# Reading a Binder's Interface on Sigma-70 Region 4

## The two chains and the site

The target is sigma-70 region 4 from Bacillota, and the chain shown may be one domain of the full protein: MTGEERKAKVHWLMRYRIAENRIERMKAEQERWRQRATSITQRPTYFQYRGKSDQEKMTKEERRRNAMAPVIIRGGRGLSMEDIVAEIEALDHDIQDMVDRALQLRRDIGQAIKALADDREQLVLYYKYCDGLYLEEICVKMGYSYQHLCRIHNRALISLKMSNDE

The binder is a minibinder of 90 residues, and its starting sequence is: DRFREIAEEIKRLLEEFEDVDDEDSWRELMRELPRLLEKMASDPDFDDEMTFQLLFFADELEYPDDLSSFPDILKDILKFFEDLAKEFDR

Structure prediction before any mutation:
């Protein structure tokens, strides 16, 4: 097995963990929007600003400066609570879609793992790529040396057949 | 800042690797780096491609072909974090 073939198989197995990390990034973005909502509800109304949909060219520094400056009320044309709530709800939808995608990826990866003939190879790949355990943790759980676990992992990658329906 | 600190730690590991000639000593020395890389892969500042690169570096360290590959892996990791430090320390 070439280094490129090995990297491709590892990349395919990592799809679930990559999707989980994307979900965490989307949740962090959503939390930043929730903090904006808290800031607006704690300010006098004359410190509000126009919504982001009108101002794609604003930099982070311009947004920070506008948040700290007195704001002339512009009849709801600035960044409003309604705009913030809409973004939070859109992110909820996108997060749920990505959660559903990640669960499907985990199932697809699990099916490929179950197709391996060797139960030890199945368990090593499942612990590493589905449960996200470190090599040391897997060694403890299975009672193996590092060298033995590495041999099983390498045999599992050689035997693994990636799904074509992706 | 934090990426520069990681790059400095990787430089120390490269220097120590030159003095280590057996796998057990090397694994003891390298116990923390794969865990650090996998923990960093959850950082919201990274996209999917950077996430995979960090996870793949951790995999290369945990499942090496042989001890002779470690210096090249560590040099690639060092370059990765040095490049990040330039991007985020401005």
């Amino acid at each position: 097995m070439t280094g490129e073939e090995r990297k491709a198989k590892v990349h395919w197995l990592m799809r679930y963990r990559i999707a989980e990390n994307r979900i965490e990034r989307m949740k962090a973005e959503q939390e930043r929007w929730r903090q904006r909502a808290t800031s607006i509800t704690q300010r006098p109304t004359y410190f509000q600003y126009r919504g982001k949909s009108d101002q794609e060219k604003m930099t982070k520094e311009e947004r920070r400066r506008n948040a700290m400056a007195p704001v002339i009320i512009r009849g709801g044309r600035g960044l409003s609570m309604e705009d913030i709530v809409a973004e939070i709800e859109a992110l909820d939808h996108d997060i749920q879609d990505m959660v559903d995608r990640a669960l499907q990826l985990r199932r697809d990866i699990g099916q490929a793992i179950k197709a391996l003939a060797d139960d030890r190879e199945q368990l090593v790949l499942y612990y590493k790529y589905c449960d996200g355990l470190y090599l040391e943790e897997i060694c403890v759980k299975m009672g193996y040396s590092y060298q033995h676990l590495c041999r099983i992992h390498n045999r599992a990658l050689i035997s693994l057949k990636m799904s074509n329906d992706e | 800042d934090r990426f520069r600190e990681i790059a400095e730690e990787i430089k120390r590991l490269l220097e120590e690797f030159e003095d280590v000639d057996d796998e057990d000593s090397w694994r003891e020395l390298m116990r923390e780096l794969p865990r650090l890389l996998e923990k960093m892969a959850s950082d919201p500042d990274f996209d999917d491609e950077m996430t995979f690169q960090l996870l793949f570096f951790a995999d290369e360290l945990e499942y090496p072909d042989d001890l002779s590959s470690f210096p090249d892996i560590l040099k690639d990791i060092l370059k990765f974090f040095e490049d990040l430090a330039k991007e985020f320390d401005r």

Structures and outcomes alike are computed here, with binding effects judged from interfaces that a model built; nothing is measured.

Where do the two proteins meet? On the target, one side of the site is a helical stretch running from Arg6 through Lys7, Val10, His11, Met14, Arg17, Ile18, Asn21 and Arg22 to Arg25. The other side gathers Lys128, Tyr134, Leu135, Glu136, Tyr146, Cys150 and His153. The surface is mixed: greasy patches ringed by positive charge, with one acidic residue, Glu136.

The binder answers with its helices 2 and 3. From helix 2, Arg31 and Arg35 form salt bridges with the target's Glu136, while Glu38 pairs with Arg17. From helix 3, Phe52, Leu55 and Phe56 cover the nonpolar patch, and three acidic residues, Asp48, Asp59 and Glu62, face the target's arginines and lysines. Tyr63 sits near the end of that helix.

Each candidate below alters the working design, meaning the best design so far. It takes over that role only if it is predicted to be better.

## Along the binder's helix 3

Phe56 lies against the target's Lys7 and Val10. What happens if this ring is exchanged for a flexible, nonaromatic chain, as in F56M? The candidate is a poorer predicted binder, so the starting design stays in place. Met56 still touches both Lys7 and Val10, but Phe52 loses its contact with Lys7, and Ser42 loses its hydrogen bond to Asn21. Perhaps methionine, lacking the flat aromatic face, fills this spot less well.

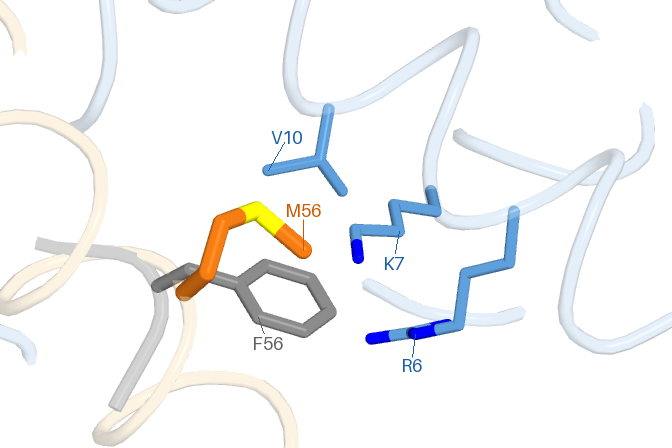
F56M in close-up, with the old side chain in gray, the new one in orange and the target's Arg6, Lys7 and Val10 in blue. These views use one predicted model apiece and draw its polar contacts as dashes; the discussion ignores those that don't recur across predictions.

Now move to the start of helix 3. Asp48 is small and negatively charged; what does a large aromatic do there, in D48W? It is predicted to destabilize the complex strongly, and the substitution is dropped. In the working design, Asp48 touches Ile18 and forms salt bridges with Arg22 and Arg25. The model does not place Trp48 reliably, so its new contacts cannot be read. Still, tryptophan has no charge to offer the two arginines, which is a likely part of the cost.

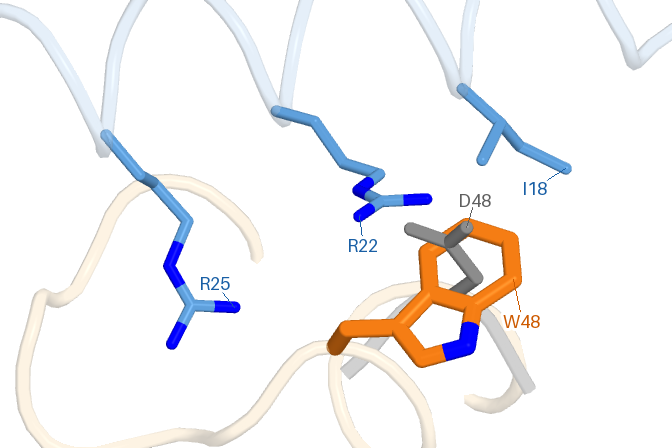
D48W in close-up, with the target's Ile18, Arg22 and Arg25.

At the other end of the helix, does Tyr63 need its ring and hydroxyl, or will a plain nonpolar side chain do, as in Y63L? The prediction barely distinguishes the two, and the working design remains as it was. Tyr63 rests on Lys128, Leu135, Cys150 and His153; Leu63 keeps all but Lys128. Glu62 also loses its salt bridge with Lys128, and Ser42 its hydrogen bond to Asn21. Why these losses cost so little is not clear from the contacts, though leucine does preserve the nonpolar character of the spot.

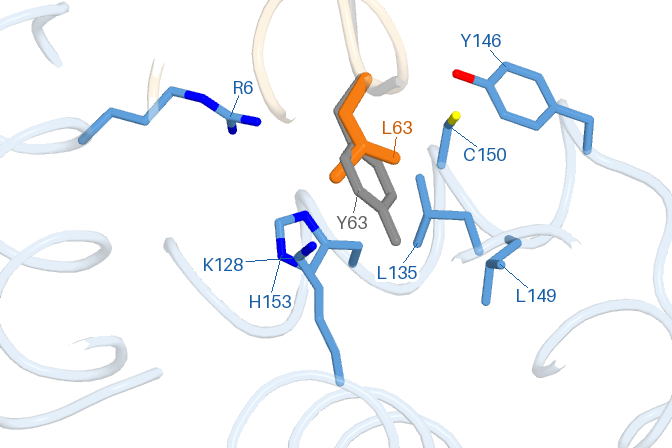
Y63L in close-up, with the target's Arg6, Lys128, Leu135, Tyr146, Leu149, Cys150 and His153.

Back at Phe56, what if the replacement is nonpolar but much smaller, as in F56V? This candidate is a far poorer predicted binder than the working design, which stays. Phe56 covers Lys7 and Val10, whereas Val56 has no dependable modelled position. Valine may simply be too small to cover what the phenylalanine covers.

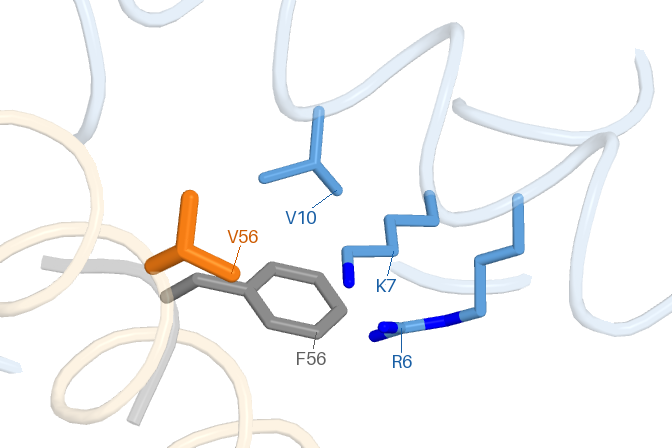
F56V in close-up, with the target's Arg6, Lys7 and Val10.

Lysine is a neighbor here, so could an acidic residue at the same position, F56E, take advantage of it? The complex is predicted to be less stable, and the substitution is not kept. Glu56 touches Lys7 but no longer Val10, and no salt bridge appears. Elsewhere, Ser42 loses its hydrogen bond to Asn21, Thr51 its bond to Arg25, and Phe52 its contact with Lys7. A charged side chain is probably a poor partner for Val10. The contacts do not say why valine fares worse still.

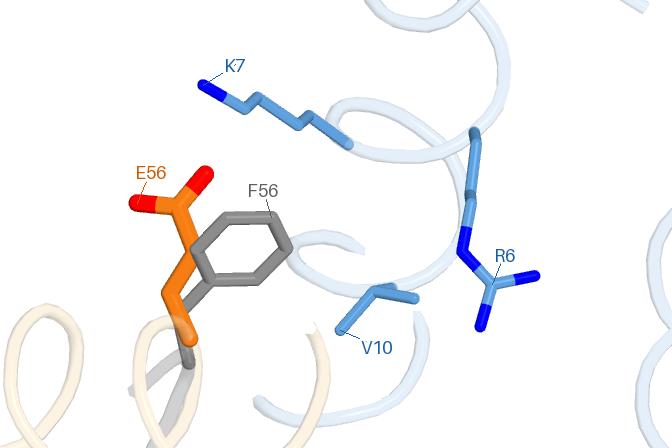
F56E in close-up, with the target's Arg6, Lys7 and Val10.

## Around the helix 2 to helix 3 turn, and the core beside it

Ala41, late in helix 2, comes only marginally close to the target's Asn21. Does a slightly larger side chain, A41V, make more of that neighbor? The result is about level with the working design, which is therefore retained. Val41 does rest against Asn21, but Ser42 next door loses its hydrogen bond to the same residue. One contact may roughly offset the other.

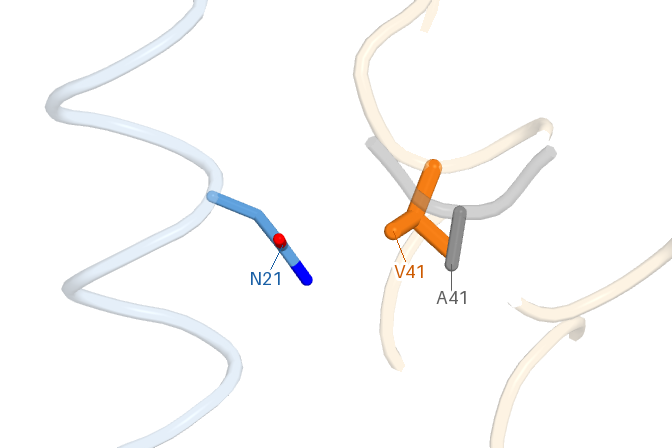
A41V in close-up, with the target's Asn21.

Leu55 sits mid-helix, against Met14 and Arg17. With an arginine so close, what does a negative charge do there, in L55E? It is predicted to weaken binding greatly, and the leucine stays. The model gives no trustworthy position for Glu55, so whether it ever reaches Arg17 is unknown. A plausible reading is that charge is unwelcome beside Met14, where leucine offers a nonpolar surface.

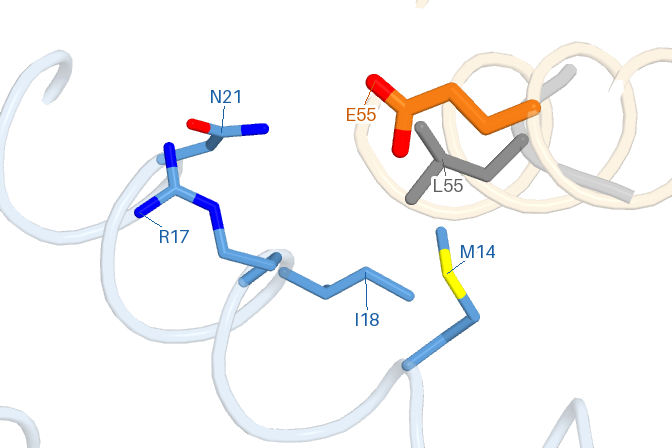
L55E in close-up, with the target's Met14, Arg17, Ile18 and Asn21.

Return to Asp48. If tryptophan differs in both size and charge, what does a polar but uncharged residue show, in D48Q? Again the candidate is a much poorer predicted binder, and Asp48 is retained. The salt bridges with Arg22 and Arg25 are what the aspartate contributes, along with its contact with Ile18; Gln48 is not placed with confidence. Glutamine is polar but neutral, so this outcome, like that of D48W, fits a need for negative charge.

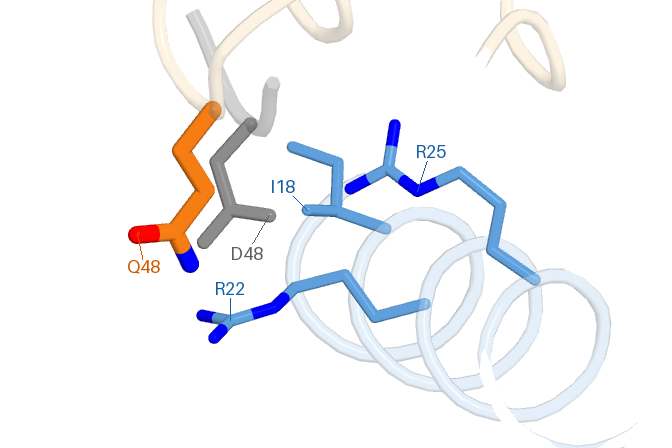
D48Q in close-up, with the target's Ile18, Arg22 and Arg25.

Can two large aromatics work together where one substitution is made alone above, as in D48W/L55W? This candidate, too, is predicted to destabilize the complex by a wide margin, leaving the working design untouched. It replaces both the charge pairing of Asp48 and the contacts of Leu55 with Met14 and Arg17, and neither tryptophan settles into a clear modelled position. Losing the charge at position 48 is a likely contributor, since D48W alone also does badly; the share due to L55W cannot be separated.

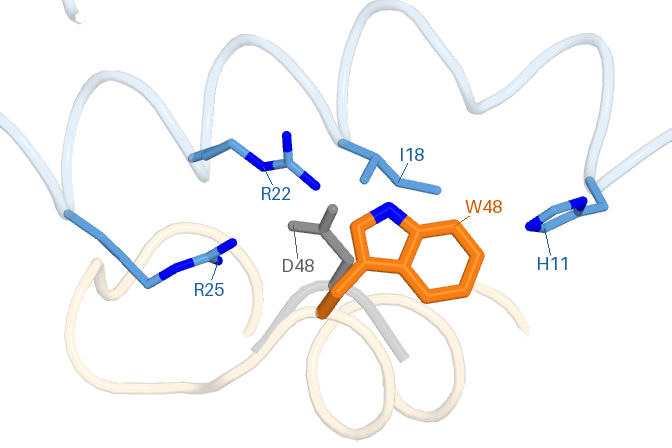
D48W from the D48W/L55W candidate, laid onto the earlier design's pose, with the target's His11, Ile18, Arg22 and Arg25.

## The far end of helix 3 and its neighbors

What if the tyrosine at position 63 becomes a short acid while the proline just after it, in the loop, becomes alanine: Y63D/P64A? The pair is a better predicted binder, and it becomes the working design. Tyr63's contacts with Lys128, Leu135 and Cys150 go. In their place Asp63 forms a salt bridge with Arg6 and a hydrogen bond to His153, and Glu62 now touches Tyr134. Position 64 has no steady contact before or after. The new charge pairing may help, but the two substitutions come together, so neither can be credited alone.

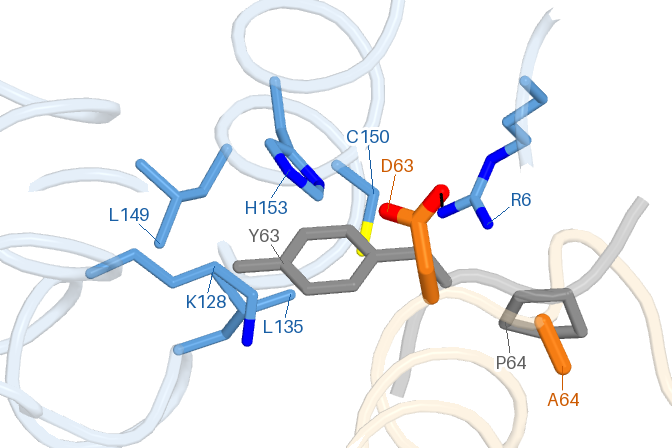
Y63D/P64A in close-up, with the target's Arg6, Lys128, Leu135, Leu149, Cys150 and His153.

Two acidic residues, Glu38 in helix 2 and Glu62 in helix 3, flank Tyr134. What follows when both lose their charge, in E38Y/E62T? The prediction falls far below the working design, which is kept. Tyr38 still touches Tyr134 but gives up the salt bridge with Arg17. Thr62 keeps only its backbone hydrogen bond to Tyr146, losing the salt bridge with Lys128 and the side-chain contacts with Tyr134 and Leu135. Asp59 also loses its links to Arg6 and Tyr129. Some contacts appear, including a salt bridge between Asp63 and Lys128, yet they do not rescue the candidate. Removing two negative charges from a basic surface is a reasonable suspect, though the blame cannot be divided.

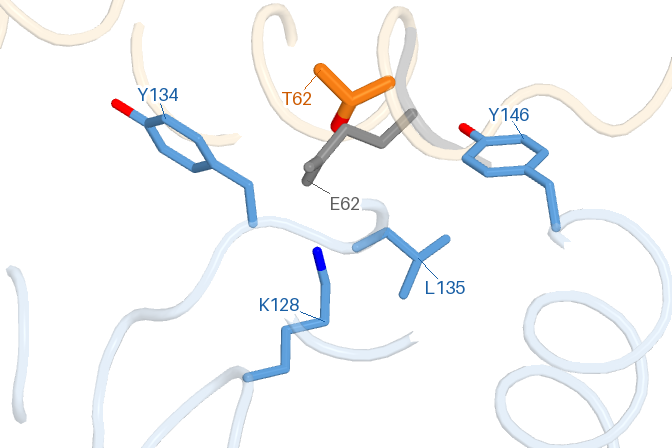
E62T from the E38Y/E62T candidate in close-up, with the target's Lys128, Tyr134, Leu135 and Tyr146.

Phe52 touches Lys7, Val10, His11, Met14 and Ile18, while its neighbor Gln53 only grazes Lys7. Can the aromatic ring move one position along, as in F52L/Q53F? The complex is predicted to be far less stable, so the working design carries on. Neither new side chain has a reliable modelled position. Leucine is smaller than phenylalanine and may cover that broad patch less completely, but the contribution of Phe53 is not isolated.

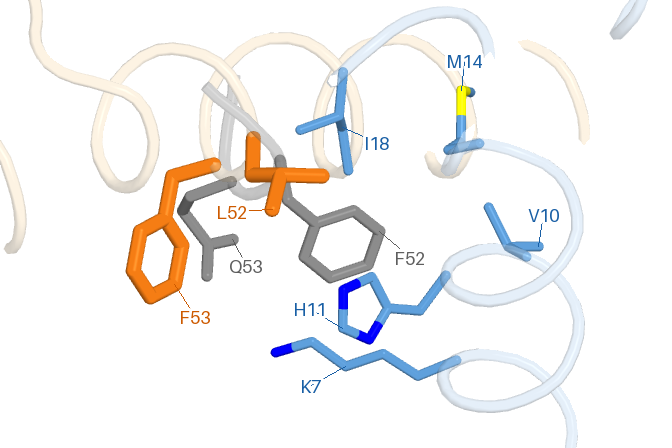
F52L/Q53F laid onto the earlier design's pose, with the target's Lys7, Val10, His11, Met14 and Ile18.

Suppose the charge at position 62 stays but the side chain gets shorter, as in E62D. Does the length matter? This candidate is predicted to bind better, and it becomes the working design. Asp62 repeats every contact of Glu62: the salt bridge with Lys128, the touches on Tyr134 and Leu135, the hydrogen bond to Leu135's backbone, and its own backbone bond to Tyr146. The differences lie nearby, where Glu38 gains a hydrogen bond to Tyr134, Asp59 touches Met14, and Asp63 touches Leu135. Keeping the charge probably preserves the local pairing, but the contacts do not settle why the shorter acid does better.

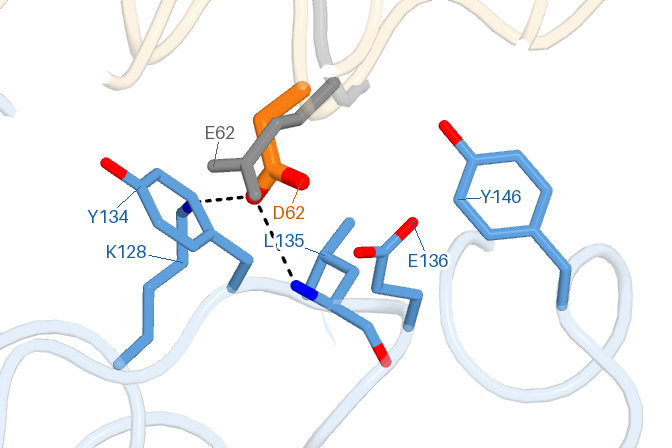
E62D in close-up, with the target's Lys128, Tyr134, Leu135, Glu136 and Tyr146.

Asp59 touches Met14, forms a salt bridge with Lys128 and hydrogen-bonds to Tyr129. Would a ring that can still hydrogen-bond serve as well, in D59H? It is a much poorer predicted binder, and Asp59 is restored. His59 still touches Met14 and makes both a contact and a hydrogen bond with Lys128, but the salt bridge and the bond to Tyr129 are gone. Phe52 also loses Val10, and Asp63 loses Leu135. Histidine carries no negative charge to balance the lysine, which likely hurts.

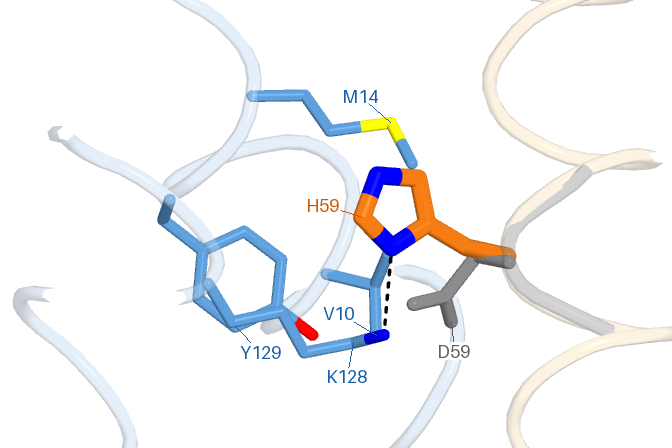
D59H in close-up, with the target's Val10, Met14, Lys128 and Tyr129.

Finally, Asp63 holds a salt bridge with Arg6 and a hydrogen bond to His153, and touches Leu135. What if it turns into a compact nonpolar residue, D63V? The substitution is predicted to stabilize the complex further, and it enters the working design. Both polar links disappear. Val63 instead rests on Lys128, Leu135 and His153, and Asp59 adds a contact with Tyr129. A nonpolar side chain suits Leu135, which may outweigh the lost pairing; evidently the salt bridge with Arg6 is not indispensable.

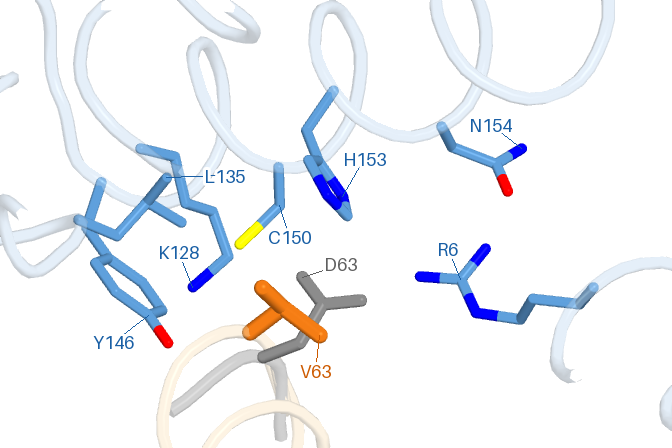
D63V in close-up, with the target's Arg6, Lys128, Leu135, Tyr146, Cys150, His153 and Asn154.

This last working design is the best overall, and it is a far better predicted binder than the start. It carries E62D, Y63V and P64A relative to the starting sequence: DRFREIAEEIKRLLEEFEDVDDEDSWRELMRELPRLLEKMASDPDFDDEMTFQLLFFADELDVADDLSSFPDILKDILKFFEDLAKEFDR

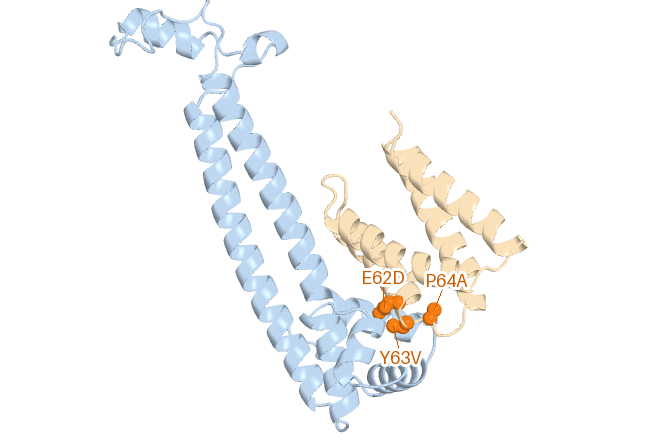
The whole final complex, with the target in pale blue, the binder in pale orange and the side chains that differ from the start as orange spheres.

## What this target wants from a binder

The predictions favor a nonpolar core framed by negative charge. At the core, position 56 favors phenylalanine: methionine, valine and glutamate all do worse. Position 55 favors leucine over glutamate, while tryptophan there is tried only alongside a harmful change at 48. Phenylalanine at 52 makes the widest set of contacts, but its replacement is tested only together with Q53F.

Around that core, acids matter. Aspartate at 48 faces Arg22 and Arg25, and neither tryptophan nor glutamine replaces it. Aspartate at 59 faces Lys128, and histidine is a poor substitute. At 62, aspartate is preferred to glutamate; threonine fails there, but only in company with E38Y, so the value of Glu38 itself remains uncertain.

Position 63 is more forgiving. Tyrosine and leucine come out about equal in the starting design, and valine improves on aspartate in the later one. A compact nonpolar residue is the favored choice so far. Alanine at 64 travels with the gains but is never tested alone, and enlarging Ala41 brings no clear benefit.

What should a designer avoid? The predictions warn against stripping acids from the positions that face the target's arginines and lysines, putting charge into the core around Met14 and Val10, and assuming that a bigger side chain means a better fit.